Researcher: What surface of the target does this antibody Fv cover?

Modeller: A patch of strands and adjoining loops on a bacterial acetyl-CoA carboxylase sequence, where a tryptophan sits among aliphatic and charged side chains.

Researcher: Here is the target: MATVKASMAGTVWKIVVAEGEQVTAGQDVAILESMKMEIPIAAEEDGVVTKIIANEGDFINVDDDILEIE

And the starting heavy and light variable domains: VH: QVQLVESGGGLIQPGGSLRLSCAVSGFTFSDYYMTWVRQAPGKGLEWVSVISIGGSAFYADSVVGRFTISRDNSKNTLYLQMNSLRAEDTAVYYCASERPKKPGGEYKNYWGQGTLVTVSS VL: DIQMTQSPSTLSASVGDRVTITCRASQSVYNLLAWYQQKPGKAPKLLIYDASKLQSGVPSRFSGSGSGTEFTLTISSLQPDDFATYYCQQYYSPSSLTFGQGTKVDIK

Co-folded model of the target and the binder:
């Protein structure tokens, strides 16, 4: 099990994947917006999304959990 | 019932300034991303600007440095300050809203009816 | 900037025809693409979001497909009410919420 975390504080612009979806390493799974920048968040490992933790429109802090992959 | 009502359009000379407003009712304004989209006469839709729930703003290259989007959540109003207007800014300007998607939630997208800005000598 | 290219620019079709409109993105936008319908003098109306999800209240003859860089809007059996211009829009990038150039559908 791996947890994808925010690399910066920001607002969740979009969650690109759904629970149950297969993802590959390097694939974007979320996009944050912060300080007038867009920040893609990628999966670091292959796996299946098991839980989406952060919701679109949420403000999140550095290292907050976004989603889980198995 | 949702309403988005644009105002502030009109005829202005090149180099002039206008401020557009979009009055919003029928939903919790602070929960929505807000956008401006314009359409020149006889042409397609062109995205102009978006302002996030947290107040971050993004602009199309054609307007960056000249236009400023802002929102006042206490007044349920979206604004577009347009400076250094050019003939190519002539268009109907729409405000639009969408709620951030949440699990199990319906995607909501609302548009106003537009306000005409004409930039001409 | 992410450029969105629609084809065809215009088409004519008869009531009952299957109509297909395509939209190509200059880079992957994953499934973050919407389709809008616009009639003269009116604001655009959302038909499809997230590439394939039908907006509430939109007739089921409308459908969307595709992901990444290539997307399709299909009208399975064209009706008189479908005379309009159709636009795709990507929303992968908050700094570039670009529309395609539009496709005008005329009914013969």
């Amino acid at each position: 099990m791996a947890t994808v975390k925010a690399s910066m504080a920001g607002t969740v612009w979009k969650i690109v994947v759904a629970e149950g979806e297969q993802v590959t390493a390097g694939q974007d799974v979320a996009i944050l917006e912060s300080m007038k920048m867009e920040i893609p968040i990628a999966a670091e490992e292959d796996g299946v999304v098991t839980k989406i933790i952060a919701n679109e429109g949420d403000f999140i802090n550095v290292d907050d959990d976004i989603l889980e992959i198995e | 019932q949702v309403q988005l009502v644009e105002s502030g359009g009109g005829l202005i000379q090149p180099g002039g300034s206008l401020r557009l407003s979009c009055a919003v009712s029928g939903f919790t304004f602070s929960d929505y991303y807000m956008t401006w989209v314009r359409q020149a006469p006889g042409k397609g839709l062109e995205w102009v600007s978006v302002i996030s729930i947290g107040g971050s703003a993004f602009y199309a290259d054609s307007v960056v440095g000249r236009f400023t989007i802002s929102r006042d959540n206490s007044k349920n109003t979206l604004y577009l300050q347009m400076n250094s207007l050019r003939a190519e800014d002539t268009a109907v300007y729409y405000c639009a809203s969408e709620r951030p998607k949440k699990p199990g939630g319906e995607y909501k997208n609302y548009w106003g009816q537009g306000t005409l800005v004409t930039v001409s000598s | 900037d992410i450029q969105m290219t629609q084809s065809p620019s215009t088409l004519s079709a008869s009531v009952g025809d299957r109509v297909t409109i395509t939209c190509r993105a200059s880079q992957s936008v994953y499934n973050l693409l919407a389709w809008y319908q616009q009639k003269p003098g009116k604001a655009p109306k959302l038909l499809i979001y997230d590439a394939s999800k039908l907006q509430s209240g939109v007739p089921s003859r409308f459908s969307g497909s595709g992901s990444g860089t290539e997307f399709t809007l299909t009208i399975s059996s064209l009706q008189p009410d479908d005379f309009a211009t159709y636009y795709c829009q990507q929303y992968y990038s908050p700094s570039s919420l670009t529309f395609g150039q539009g496709t005008k559908v005329d009914i013969k």

How should I read the results?

Modeller: Every structure and outcome is a computational estimate, and none has been measured. Numbering is sequential along each chain. Antibody residues are marked heavy or light; all others are the target's. Each variant is built on and compared with the baseline, the best design so far.

Researcher: What does light Pro94→Ile do?

Modeller: This CDR-L3 proline rests against Trp13 and Glu38. The variant ranks higher and becomes the baseline. Isoleucine contacts Trp13 and Glu33, and its backbone hydrogen-bonds to Glu38, as does that of light Ser95. Gaining the backbone NH that proline lacks probably helps.

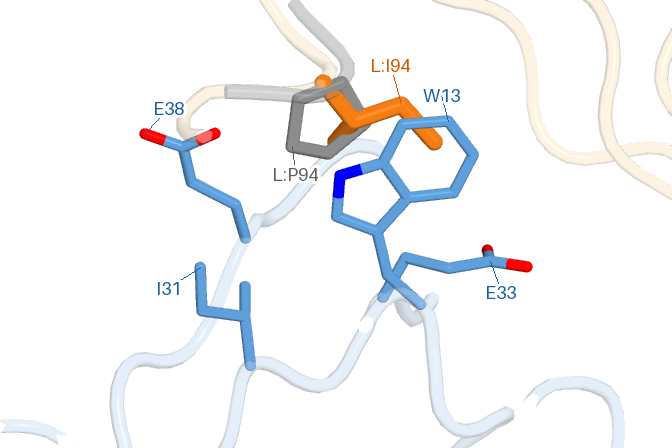
Light Pro94→Ile near Trp13, Glu33 and Glu38, with the old side chain gray, the new orange and target residues blue. Dashes in these pictures mark polar contacts in a single prediction; the text goes by what most predictions agree on, which may be fewer bonds.

Researcher: And light Tyr30→His?

Modeller: The CDR-L1 tyrosine lies across Val16, Gln27 and Asp28, hydrogen-bonding to the Asp28 backbone. Histidine ranks lower. It only grazes Asp28, so the smaller ring seems unable to span this patch.

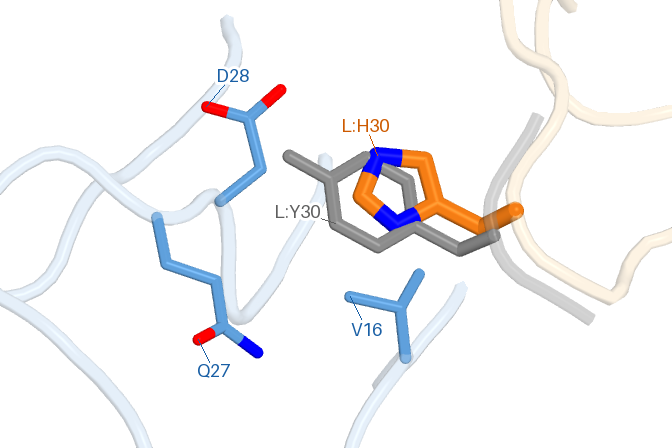
Light Tyr30→His beside Val16, Gln27 and Asp28.

Researcher: What about light Tyr30→Ser with light Ile94→Pro?

Modeller: The tyrosine covers that same patch, while the isoleucine meets Trp13, Glu33 and Glu38. Together they rank lower once replaced. Serine scarcely reaches Val16, and both backbone bonds to Glu38 disappear. Either loss could contribute.

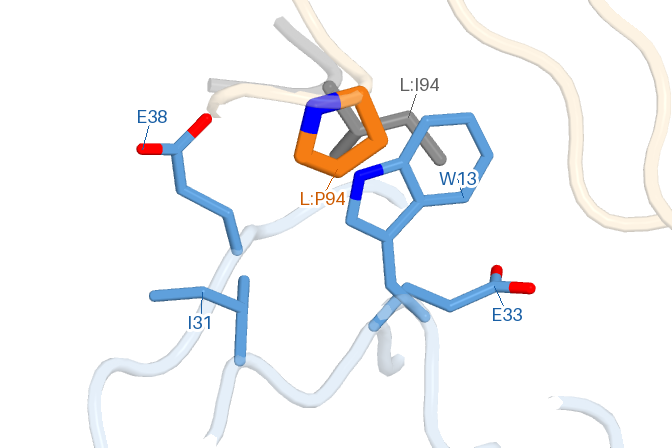
Light Ile94→Pro near Trp13, Glu33 and Glu38.

Researcher: How does heavy Tyr33→Lys fare?

Modeller: This CDR-H1 tyrosine leans on Trp13 and hydrogen-bonds to Glu33. Lysine ranks far lower, with no reliable placement of the antibody. A flexible, charged chain probably cannot stand in for the ring, even near an acid.

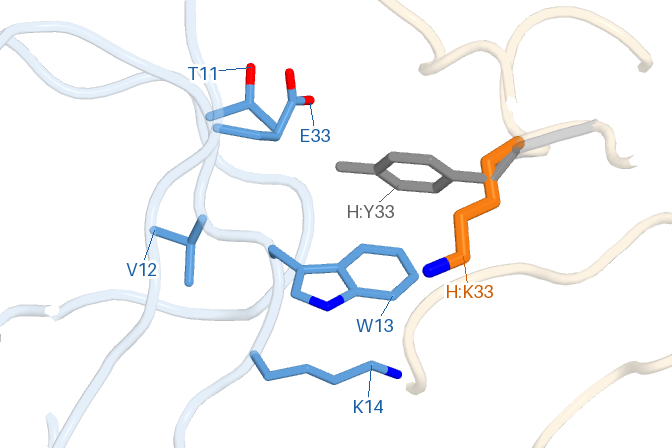
Heavy Tyr33→Lys, superimposed on the baseline pose, near Trp13 and Glu33.

Researcher: And light Tyr92→His?

Modeller: In CDR-L3, this tyrosine hydrogen-bonds to Asp28 and sits against it and Ile31. The variant ranks far lower. Its binding arrangement is uncertain, but histidine may be too short to serve both partners.

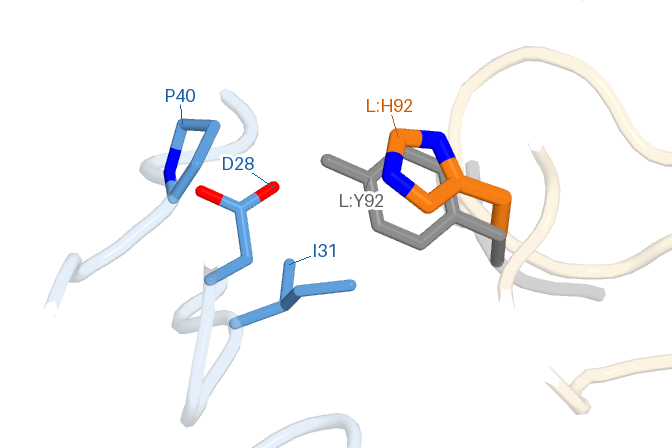
Light Tyr92→His, superimposed on the baseline pose, near Asp28, Ile31 and Pro40.

Researcher: What happens with heavy Phe58→Pro?

Modeller: The CDR-H2 phenylalanine covers Glu33, Lys36 and Met37. Proline ranks far lower and yields no dependable model of the complex. It removes a broad ring and may also distort the local backbone.

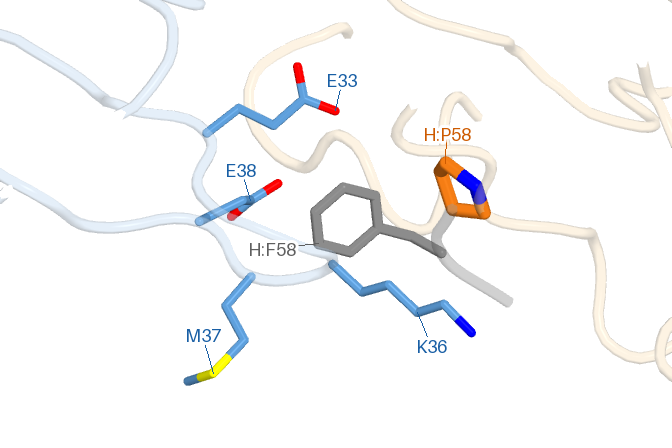
Heavy Phe58→Pro beside Glu33, Lys36 and Met37.

Researcher: And heavy Glu98→Lys?

Modeller: This CDR-H3 glutamate has no consistent target contact in the baseline, though it forms a salt bridge with Lys14 in the starting design. Reversing the charge ranks far lower, leaving the pose unresolved. Baseline contacts don't explain this; repulsion from Lys14 or a disturbed loop is possible.

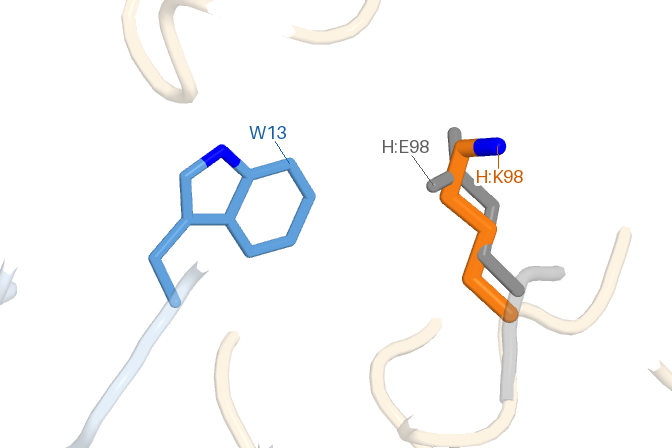
Heavy Glu98→Lys, shown with Trp13.

Researcher: What about light Tyr92→Ile?

Modeller: That is the tyrosine touching Asp28 and Ile31. This variant ranks far lower, without a trustworthy pose. Taken with histidine, it suggests the site needs both the ring's reach and its hydroxyl.

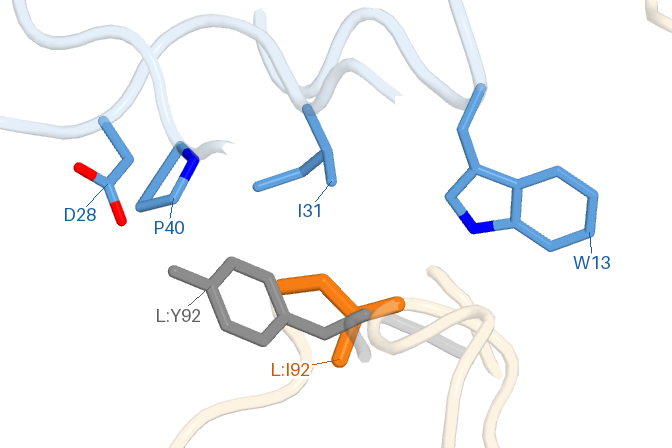
Light Tyr92→Ile near Trp13, Asp28 and Ile31.

Researcher: How about heavy Ile53→Leu with heavy Phe58→Trp?

Modeller: Both lie in CDR-H2, the isoleucine brushing Gly57 and the phenylalanine covering Glu33, Lys36 and Met37. The pair ranks higher, and both enter the baseline. Leucine still only brushes Gly57. Tryptophan contacts Glu33 and Lys36 and hydrogen-bonds to the Lys36 backbone, while heavy Ser52 and heavy Ser56 lose their bonds to Glu33. The indole's NH is a plausible benefit, but neither replacement is tested alone.

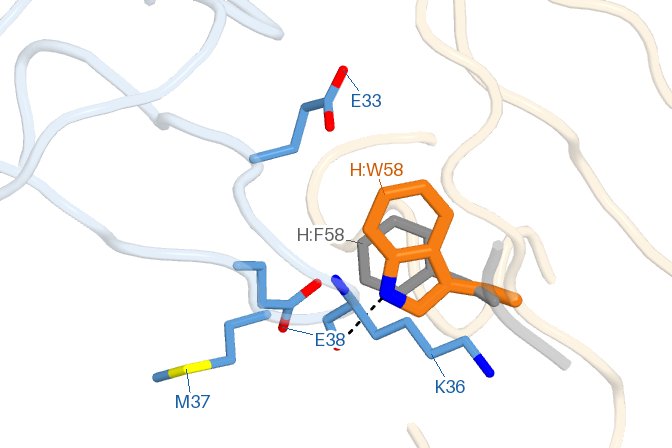
Heavy Phe58→Trp beside Glu33, Lys36 and Met37.

Researcher: And light Tyr30→Arg with light Leu97→Gln?

Modeller: The tyrosine contacts Val16 and Asp28, and the CDR-L3 leucine just reaches Trp13. This combination ranks far lower. Arginine only skims Gln27 and Asp28, losing the backbone bond, while glutamine settles against Trp13. Losing the ring or adding polarity beside Trp13 could be responsible.

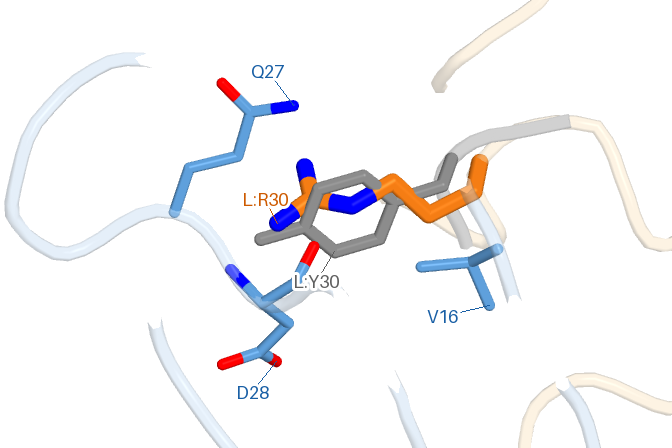
Light Tyr30→Arg beside Val16, Gln27 and Asp28.

Researcher: What comes of heavy Trp58→Asp with light Tyr91→Gln?

Modeller: The tryptophan engages Glu33 and Lys36. The CDR-L3 tyrosine lies against Lys14 and bonds through its backbone to Trp13. The variant ranks far lower. Aspartate hardly contacts Lys36, while glutamine keeps the backbone bond and hydrogen-bonds to Lys14. Lost packing and an acid near Glu33 may be costly, though this pair alone cannot assign blame.

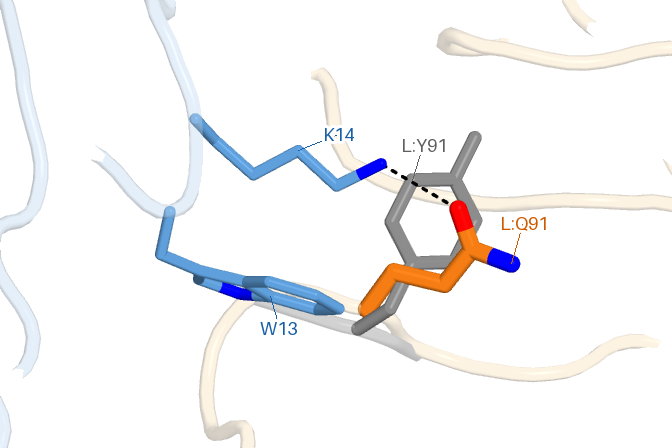
Light Tyr91→Gln beside Trp13 and Lys14.

Researcher: And heavy Lys101→His with light Ile94→Phe?

Modeller: The CDR-H3 lysine makes a salt bridge and a backbone hydrogen bond with Glu56; the isoleucine meets Trp13, Glu33 and Glu38. The result ranks lower. Histidine keeps only the backbone bond. Phenylalanine adds packing against Glu38, but heavy Tyr33 loses its packing with Glu33. The missing charge pair or crowding by the ring might explain it.

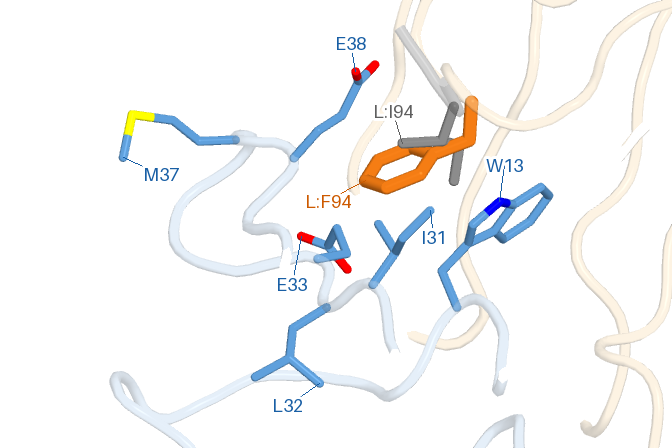
Light Ile94→Phe near Trp13, Glu33 and Glu38.

Researcher: What about heavy Ser52→Gln with light Asn31→Ile?

Modeller: The CDR-H2 serine grazes Glu33, and the CDR-L1 asparagine grazes Val16. Replacing them ranks far lower and gives no convincing pose. Such faint contacts don't account for the drop.

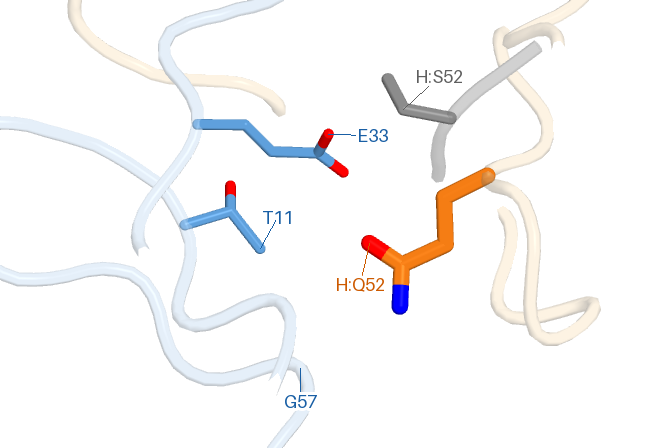
Heavy Ser52→Gln near Thr11, Glu33 and Gly57.

Researcher: How does light Leu32→Ile do?

Modeller: This CDR-L1 leucine presses against Lys14. Its isomer ranks far lower. Isoleucine contacts Val16 instead, suggesting that branching nearer the backbone pulls its bulk away from Lys14.

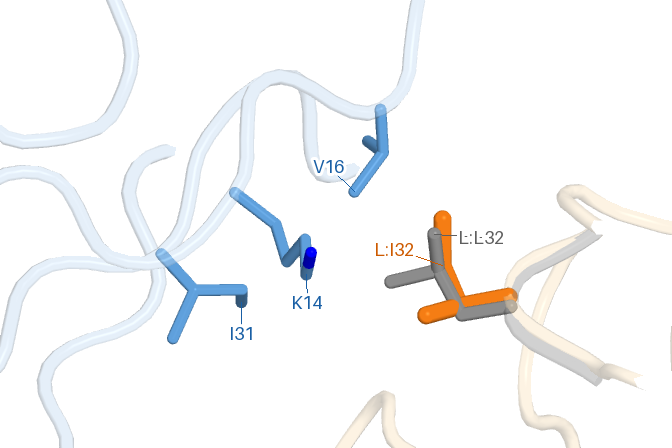
Light Leu32→Ile near Lys14, Val16 and Ile31.

Researcher: And light Tyr91→Gln alone?

Modeller: The tyrosine has its Lys14 contact and backbone bond to Trp13. Glutamine ranks higher and joins the baseline. It keeps only the backbone bond, and light Ser95 loses a side-chain bond to Glu38, so the contacts don't explain the gain. The result does implicate heavy Trp58→Asp in the earlier pair's fall.

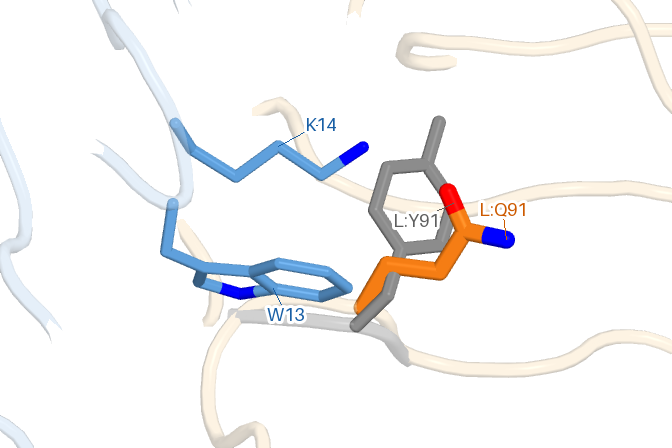
Light Tyr91→Gln beside Trp13 and Lys14.

Researcher: What about heavy Ser56→Ala with light Ser95→Tyr?

Modeller: Heavy Ser56, in CDR-H2, skims Glu33, Met35 and Lys36; light Ser95 bonds through its backbone to Glu38. The variant ranks far lower. Alanine makes no lasting contact, while tyrosine lies along Lys36, Met37 and Glu38, bonding to the backbones of the first two. However, heavy Tyr33 loses its hold on Glu33, and heavy Trp58 its bond to Lys36. The new ring may displace more useful contacts, though alanine could contribute.

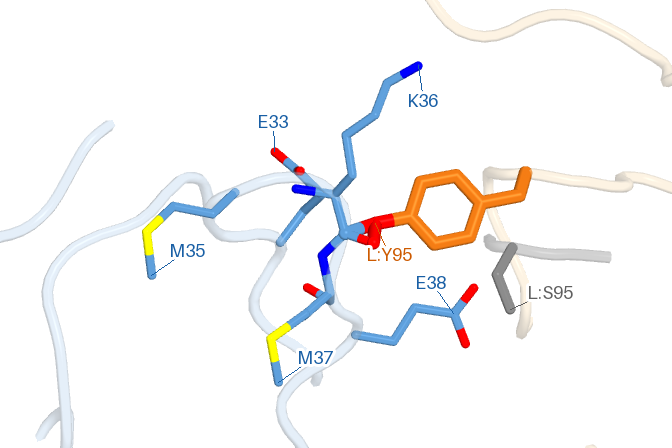
Light Ser95→Tyr near Lys36, Met37 and Glu38.

Researcher: Which design is best overall?

Modeller: The one carrying heavy Ile53→Leu, heavy Phe58→Trp, light Tyr91→Gln and light Pro94→Ile: VH: QVQLVESGGGLIQPGGSLRLSCAVSGFTFSDYYMTWVRQAPGKGLEWVSVISLGGSAWYADSVVGRFTISRDNSKNTLYLQMNSLRAEDTAVYYCASERPKKPGGEYKNYWGQGTLVTVSS VL: DIQMTQSPSTLSASVGDRVTITCRASQSVYNLLAWYQQKPGKAPKLLIYDASKLQSGVPSRFSGSGSGTEFTLTISSLQPDDFATYYCQQQYSISSLTFGQGTKVDIK

It ranks far higher than the start, with moderate confidence in its predicted interface.

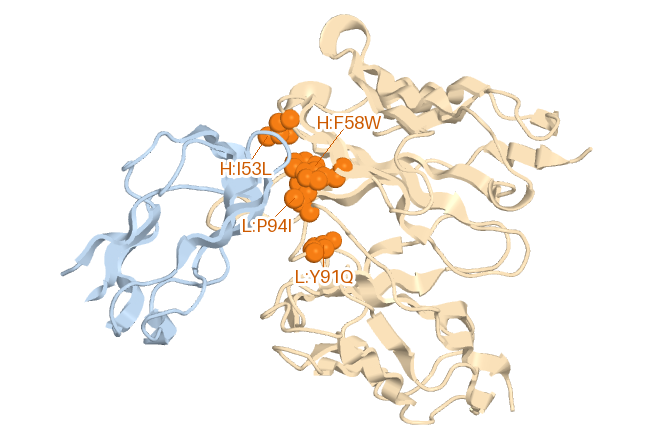
The final complex, with the target pale blue, the antibody pale orange and side chains that differ from the start as orange spheres.

Researcher: So what does this target want from a binder?

Modeller: The predictions favor aromatic rings that can also hydrogen-bond: heavy Tyr33 at Trp13 and Glu33, light Tyr30 across Val16 and Asp28, light Tyr92 at Asp28 and Ile31, and heavy Trp58 at Lys36, in company with heavy Leu53. They favor light Ile94, hydrophobic against Trp13 with its backbone available to Glu38, along with light Leu32 against Lys14 and polar light Gln91. They also support keeping heavy Glu98 and, less certainly, positive heavy Lys101 near Glu56.

They disfavor trading those four rings for smaller or charged side chains, reversing the charge of heavy Glu98 and changing the branching of light Leu32. On the evidence of paired replacements only, they also discourage bulky rings at light positions 94 and 95.